# Editing a nanobody against a ribonuclease P protein

The starting design was a nanobody modelled with all three CDRs against the ribonuclease P protein component of a Clostridiales bacterium. All structures here were computed, and each effect reflects how a predicted interface was rated, not a measurement.

Target: MQKQYRLTGSRSFDYLYKRGAVYKNHILVLYVAKSKFSLPKVGFSVGKKVGGSVQRNRTKRRLREAFRRELEHIAVGYNYVIVARSGSAERSYDEMREAMISLLKQAGKYALSSEE

Starting nanobody: QVQLVESGGGVVQPGRSLRLSCAASGSLSRYRVIGWYRQAPGKQRELVASIQVRVKRTNYADSVKGRFTISRDNSKNTMYLQMNSLKPEDTAVYYCYAIDRLSLYFDYDRSYDYWGQGTQVTVSS

Folding the sequences together gives this model.
Amino acid sequence: MQKQYRLTGSRSFDYLYKRGAVYKNHILVLYVAKSKFSLPKVGFSVGKKVGGSVQRNRTKRRLREAFRRELEHIAVGYNYVIVARSGSAERSYDEMREAMISLLKQAGKYALSSEE
Amino acid sequence: QVQLVESGGGVVQPGRSLRLSCAASGSLSRYRVIGWYRQAPGKQRELVASIQVRVKRTNYADSVKGRFTISRDNSKNTMYLQMNSLKPEDTAVYYCYAIDRLSLYFDYDRSYDYWGQGTQVTVSS
């Protein structure tokens, strides 16, 4: 994940948790809040309920790659926090990517290439 | 070399309109995001308006919504900022900017953003 897209600092995460719109499925939770029209920044939260440190790091890396792969389709001008739920531990990469896309669509923050 | 050239700045009275233009060297389809920033004296540079090129999504700063409109003409490789109902607080240097689509694929050690030289907009009575 490029540094320019990383949400950093506990205050930034806390703002999203408290003020962001929330969307969830059985794999992930998505928090979304407006920002000052910068490139999207994203943070990932993978807690101990997902597994041990190796599994948590693997899950975080897969979420980062899924978000990066979809960057062109993700709305700019917003910040995002993506929380892995315990059900994410046994999901394939493709299942996690599709779960992420589904939440971004529910939030109205995912678009395919448009027609004229 | 990417070049972005702004034009259309000037001095106007409150309530009037200006149209800024930004001519890009080469096709607009090369860019992921195109848009306008501004910097008022003593303030940080802030985003005014942007287009996500391939998905045709526009975004506006809250302070300009309803008054400013970003658009583009792909045949002229040019983007525009129509600024209506101008206020003194809109006084700033306005910068055209663009982000190369290559930013989707390559490593973190490069900058893929490009900036014009800026054009002054002054709104005063």

Residues are numbered sequentially along each chain, without an antibody numbering scheme.

CDR2 lay along the target's I74–V76 loop, where binder Q52 hydrogen-bonded to the backbone, and extended to the target's C-terminal tail. CDR3 ran from target Q2 to the helical L71 and E72, with binder L104 against both and R101 forming a salt bridge to E72. From CDR1, R32 reached target Y5 and L71. This design was the first template, the running best on which edits were made.

## D107S

D107S scored above the starting design and became the template. The CDR3 aspartate had made no lasting contact, and the serine only grazed target Q2, while binder V55 gained a contact with target L112. Removing an unpartnered charge near the interface may have helped, though the contacts offered little explanation.

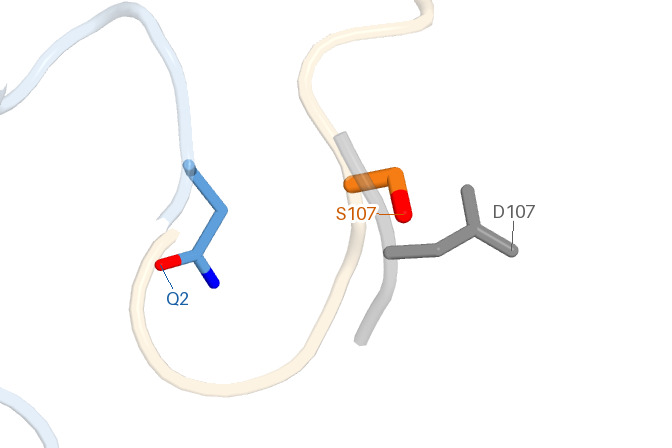
D107S near target Q2, with the old side chain in gray, the new one in orange and target residues in blue. Throughout, dashed lines are the polar contacts of just the one model drawn; the text follows the consensus of the predictions, so the two can differ.

## L104I

L104I was predicted to be harmful and was dropped. In CDR3, leucine had rested against target L71 and E72, whereas isoleucine kept only E72. Binder L47 and R54 also lost contacts, although S103 gained a hydrogen bond. Isoleucine branches closer to the backbone, and that shape may have suited this helical surface less well.

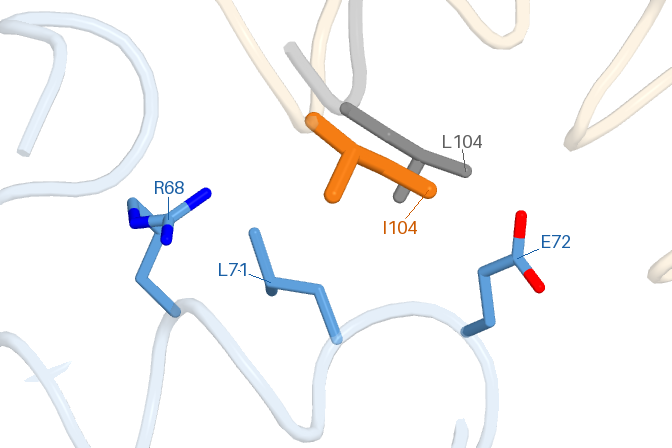
L104I beside target R68, L71 and E72.

## R57M

R57M scored above the template and replaced it. The CDR2 arginine had lain against target A75 and hydrogen-bonded to the backbone of G108. Methionine gave up that bond, kept A75 and took over target A111 from binder V55, which now met target H73. A flexible, uncharged chain plausibly suited the two alanines better than a charge that is costly to bury.

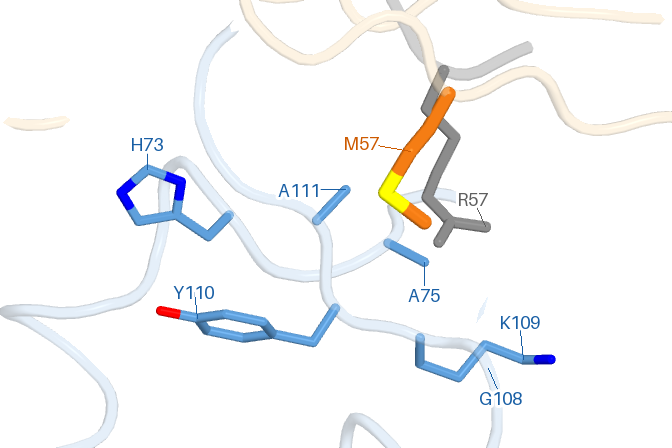
R57M with target H73, A75 and G108 through A111.

## R30N + R32Y

R30N + R32Y scored far above the template, and both CDR1 edits were carried forward. Position 30 stayed clear of the target before and after. R32 had hydrogen-bonded to target Y5 and the L71 backbone; tyrosine instead set its ring against Y5 and V76. Binder Q52 and S107 gained hydrogen bonds to the backbones of target E72 and K3, respectively, while CDR2 loosened its hold on target S114. An aromatic ring on a largely nonpolar patch was the likelier cause, but neither edit was tested alone.

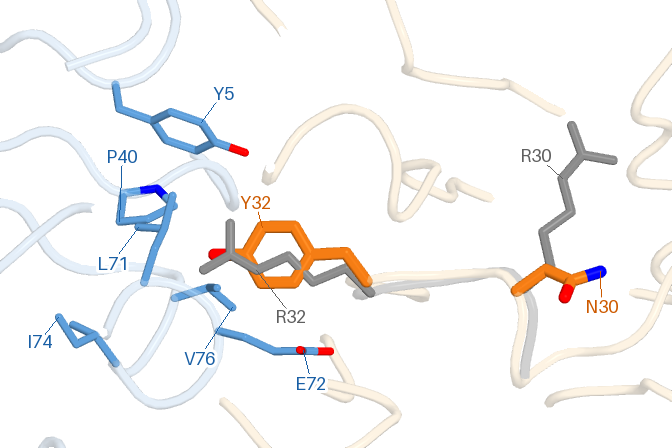
R30N + R32Y with target Y5, P40, L71, E72, I74 and V76.

## Q52R + R54V + N59D + I99D

With Q52R + R54V + N59D + I99D, the variant fell far below the template and was discarded. Binder Q52 had hydrogen-bonded to the backbone of target E72, I74 and V76; arginine bonded only to that of H73 and lost contact with V76. V54 still met target E72, D59 lost the asparagine's faint contacts, and D99 put a charge near the hydrophobic target L39. The framework also lost hydrogen bonds to target K34 and K36. The new charges at 52 and 99 were reasonable suspects, though the blame could not be divided.

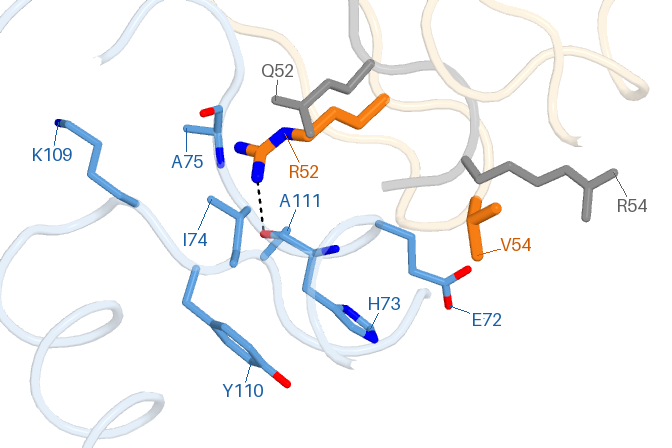
Q52R and R54V with target E72 through A75 and K109 through A111.

## S103A

S103A scored level with the template and was not kept. Alanine lost the serine's side-chain hydrogen bond to target Y5 but preserved the backbone bonds to Q4 and Y5. This part of CDR3 apparently gripped through its main chain, leaving the hydroxyl dispensable.

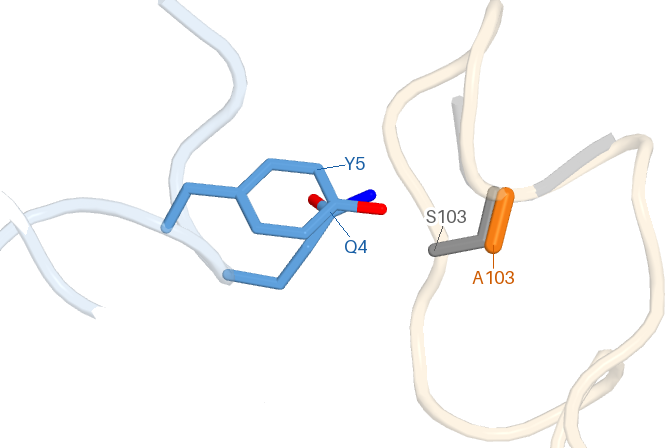
S103A beside target Q4 and Y5.

## Y31F + S103A

Y31F + S103A was predicted to be harmless but no better, so the template stood. Neither ring at CDR1 position 31 engaged the target, and A103 again held target Q4 and Y5 through its backbone. Neither hydroxyl seemed to be needed.

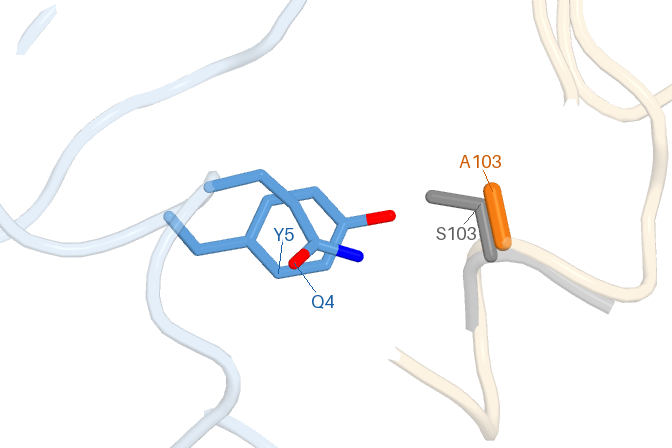
S103A, from the paired edit, with target Q4 and Y5.

## Y108N

Y108N made no appreciable difference and was set aside. In this template the CDR3 tyrosine had no persistent partner. Asparagine touched target Q4 and bonded to it through the backbone, but neighbouring binder S107 let go of target Q2 and K3, so one contact may simply have replaced another.

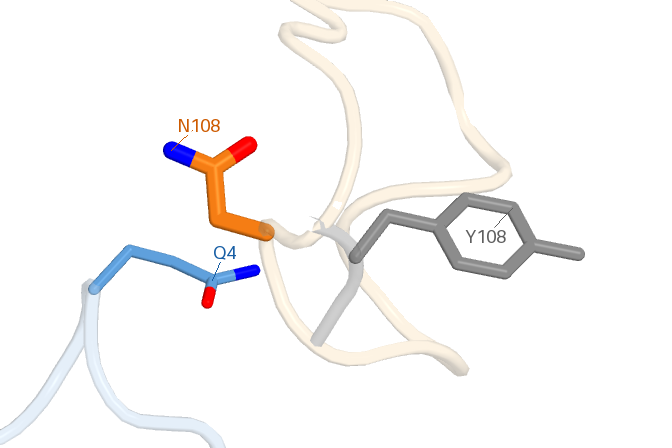
Y108N beside target Q4.

## S111D

S111D also tied with the template and was not adopted. Neither serine nor aspartate at this CDR3 position reached the target, which probably explained why the added charge was tolerated.

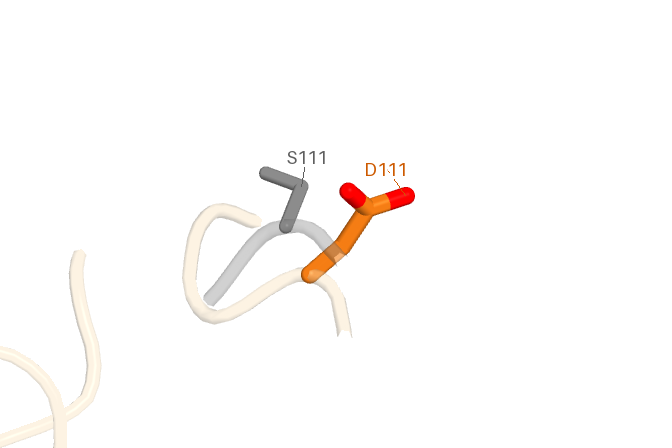
S111D, with no target residue close enough to be drawn.

## L102S + Y105F

The L102S + Y105F variant scored about the same as the template, which was retained. Binder position 102 made no contact with either side chain. Y105 had only brushed target Q2 and E72, and phenylalanine brushed Q2 alone, so these CDR3 side chains seemed to have little to lose.

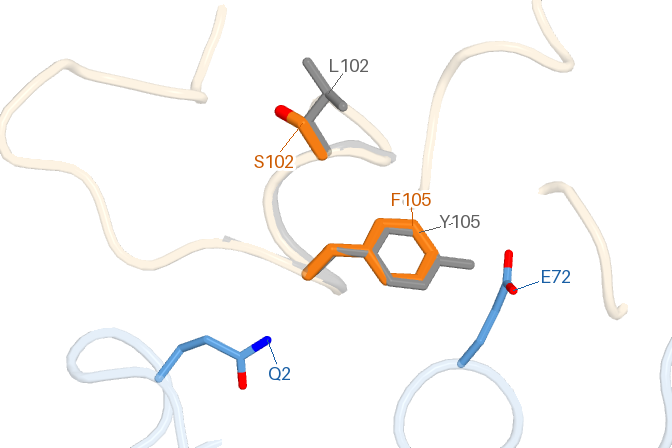
L102S + Y105F with target Q2 and E72.

## Q52L

Q52L was predicted to be harmless, without earning a place in the template. Leucine could not make the glutamine's hydrogen bonds to the target backbone, but it nestled against target E72, H73, I74 and V76. Binder R54 gained a salt bridge to target E72, and Y32 and M57 reached target P40 and Y110, respectively. Close nonpolar contact, with these adjustments, apparently made up for the lost bonds.

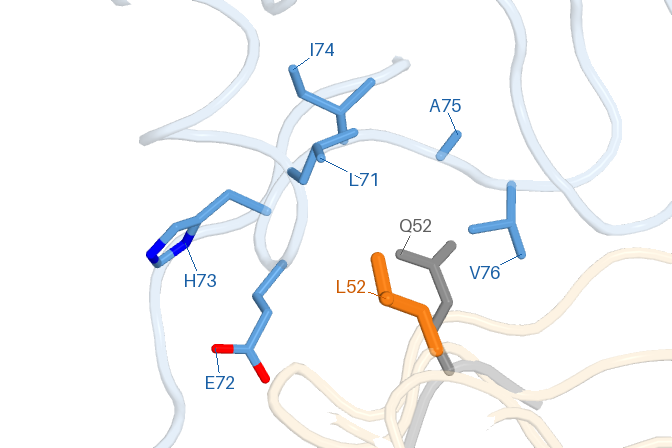
Q52L against target L71 through V76.

## Y32F + R54T + L104I + S107N

Y32F + R54T + L104I + S107N scored far below the template and was abandoned. The contacts hardly accounted for so large a fall. F32 kept target Y5 and V76 and added L71, T54 added a hydrogen bond to the target E72 backbone, and I104 this time touched both L71 and E72. The losses were hydrogen bonds along the target's N-terminus: binder 103 to Y5, 104 to Q2 and 107 to Q4, although binder Y105 gained bonds to Q2 and E72. L104I had been harmful alone and may have contributed, but the other edits could not be cleared.

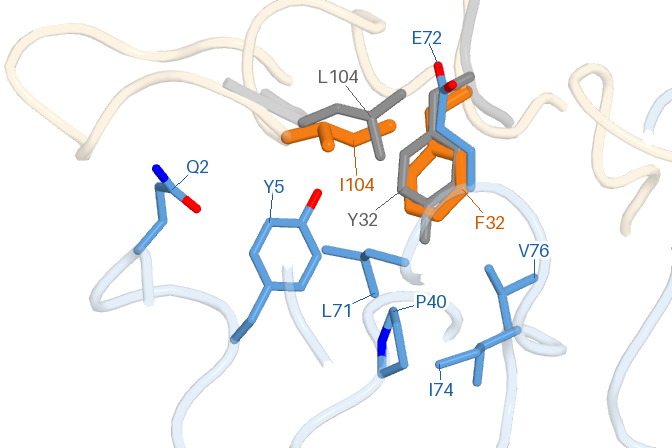
Y32F and L104I with target Q2, Y5, P40, L71, E72, I74 and V76.

## K56G + L102S + S103A + D113A

K56G + L102S + S103A + D113A was predicted to be helpful, and all four edits entered the template. In CDR2, K56 had skimmed target S114 and E115, and glycine skimmed only S114. In CDR3, positions 102 and 113 remained out of contact, and A103 kept its backbone bonds. Binder Y32 now reached target L39, M57 reached I74, and R54 regained its backbone bond to S114. Since L102S and S103A had appeared in neutral variants, glycine's flexibility or the removal of charges may have mattered more, but no variant isolated either.

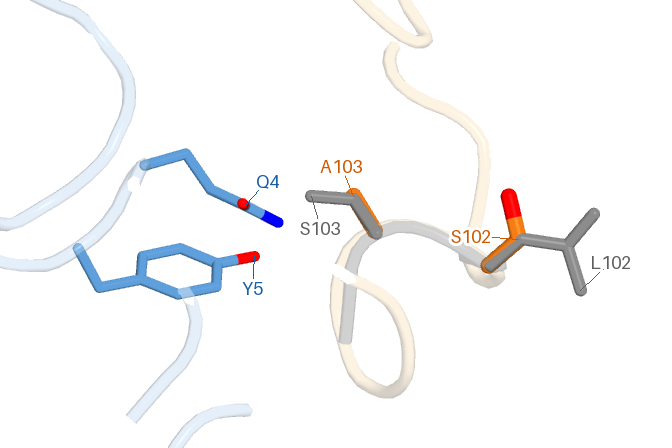
L102S and S103A with target Q4 and Y5.

## Y108N on the updated template

Tried again, Y108N scored no differently from the template and was left out. Tyrosine had lightly touched target K3 and Q4, and asparagine just reached Q4, again suggesting that the ring contributed little.

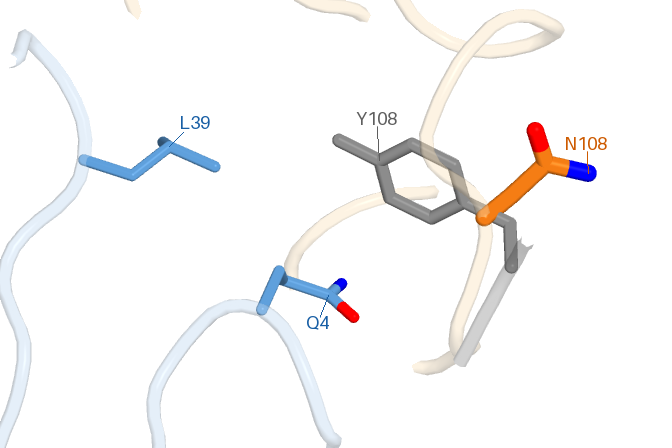
Y108N with target Q4 and L39.

## Y108F

Y108F likewise matched the template without displacing it. Where tyrosine had made only glancing contacts, phenylalanine formed a backbone hydrogen bond to target Q4. Like asparagine's earlier bond, it brought no predicted benefit.

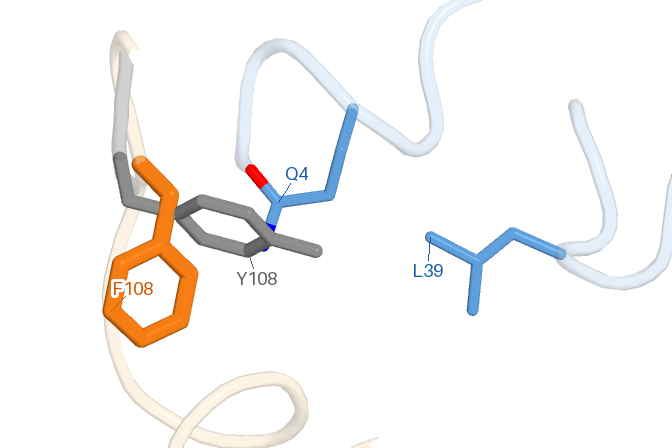
Y108F with target Q4 and L39.

## Y32W + G56P + I99Y + A103L

Y32W + G56P + I99Y + A103L came out even with the template and was not taken up. Tryptophan added target P40 and L71 to the tyrosine's contacts, P56 met target A111, and Y99 touched target S38 as well as L39. L103 leaned on target Q4 but lost the backbone bond to it, and binder R54 left target E72. The larger side chains were accommodated, though gains and losses may have cancelled.

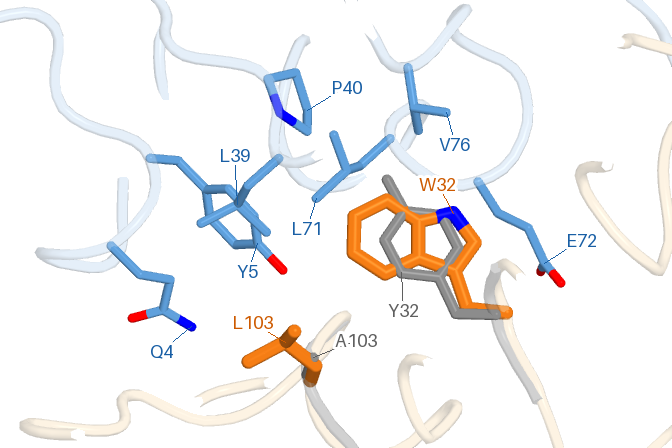
Y32W and A103L with target Q4, Y5, L39, P40, L71, E72 and V76.

## What the target wants

The best design carried R30N + R32Y + K56G + R57M + L102S + S103A + D107S + D113A. It scored far above the start, with a confidently predicted interface.

Final nanobody: QVQLVESGGGVVQPGRSLRLSCAASGSLSNYYVIGWYRQAPGKQRELVASIQVRVGMTNYADSVKGRFTISRDNSKNTMYLQMNSLKPEDTAVYYCYAIDRSALYFSYDRSYAYWGQGTQVTVSS

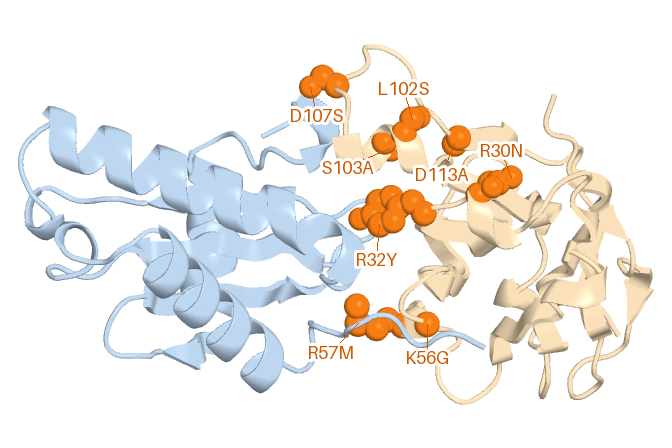
The final complex, with the target pale blue, the binder pale orange and side chains that differ from the start as orange spheres.

The predictions favored nonpolar side chains on the target's nonpolar patches: an aromatic at binder 32, with tyrosine best supported, against target Y5, L39 and V76; methionine at 57 against I74, A75, Y110 and A111; and leucine at 104 against L71 and E72. At binder 52, either glutamine or leucine suited the target loop around V76.

Along the target's N-terminus, binder 103 to 106 bonded through the main chain, with a small residue sufficient at 103 and serine preferred to aspartate at 107. Salt bridges from binder R101 to target E72 and binder D62 to target K34 were present at both start and finish, but were never tested. Binder positions 31, 102, 105, 108 and 111 tolerated the changes tried.

The predictions argued against isoleucine at binder 104 and arginine at 57. Less certainly, since the evidence came from combined edits, they disfavored charges at 32, 52 and 99 and replacing R54 with valine or threonine. Extra contacts alone did not reliably improve a design.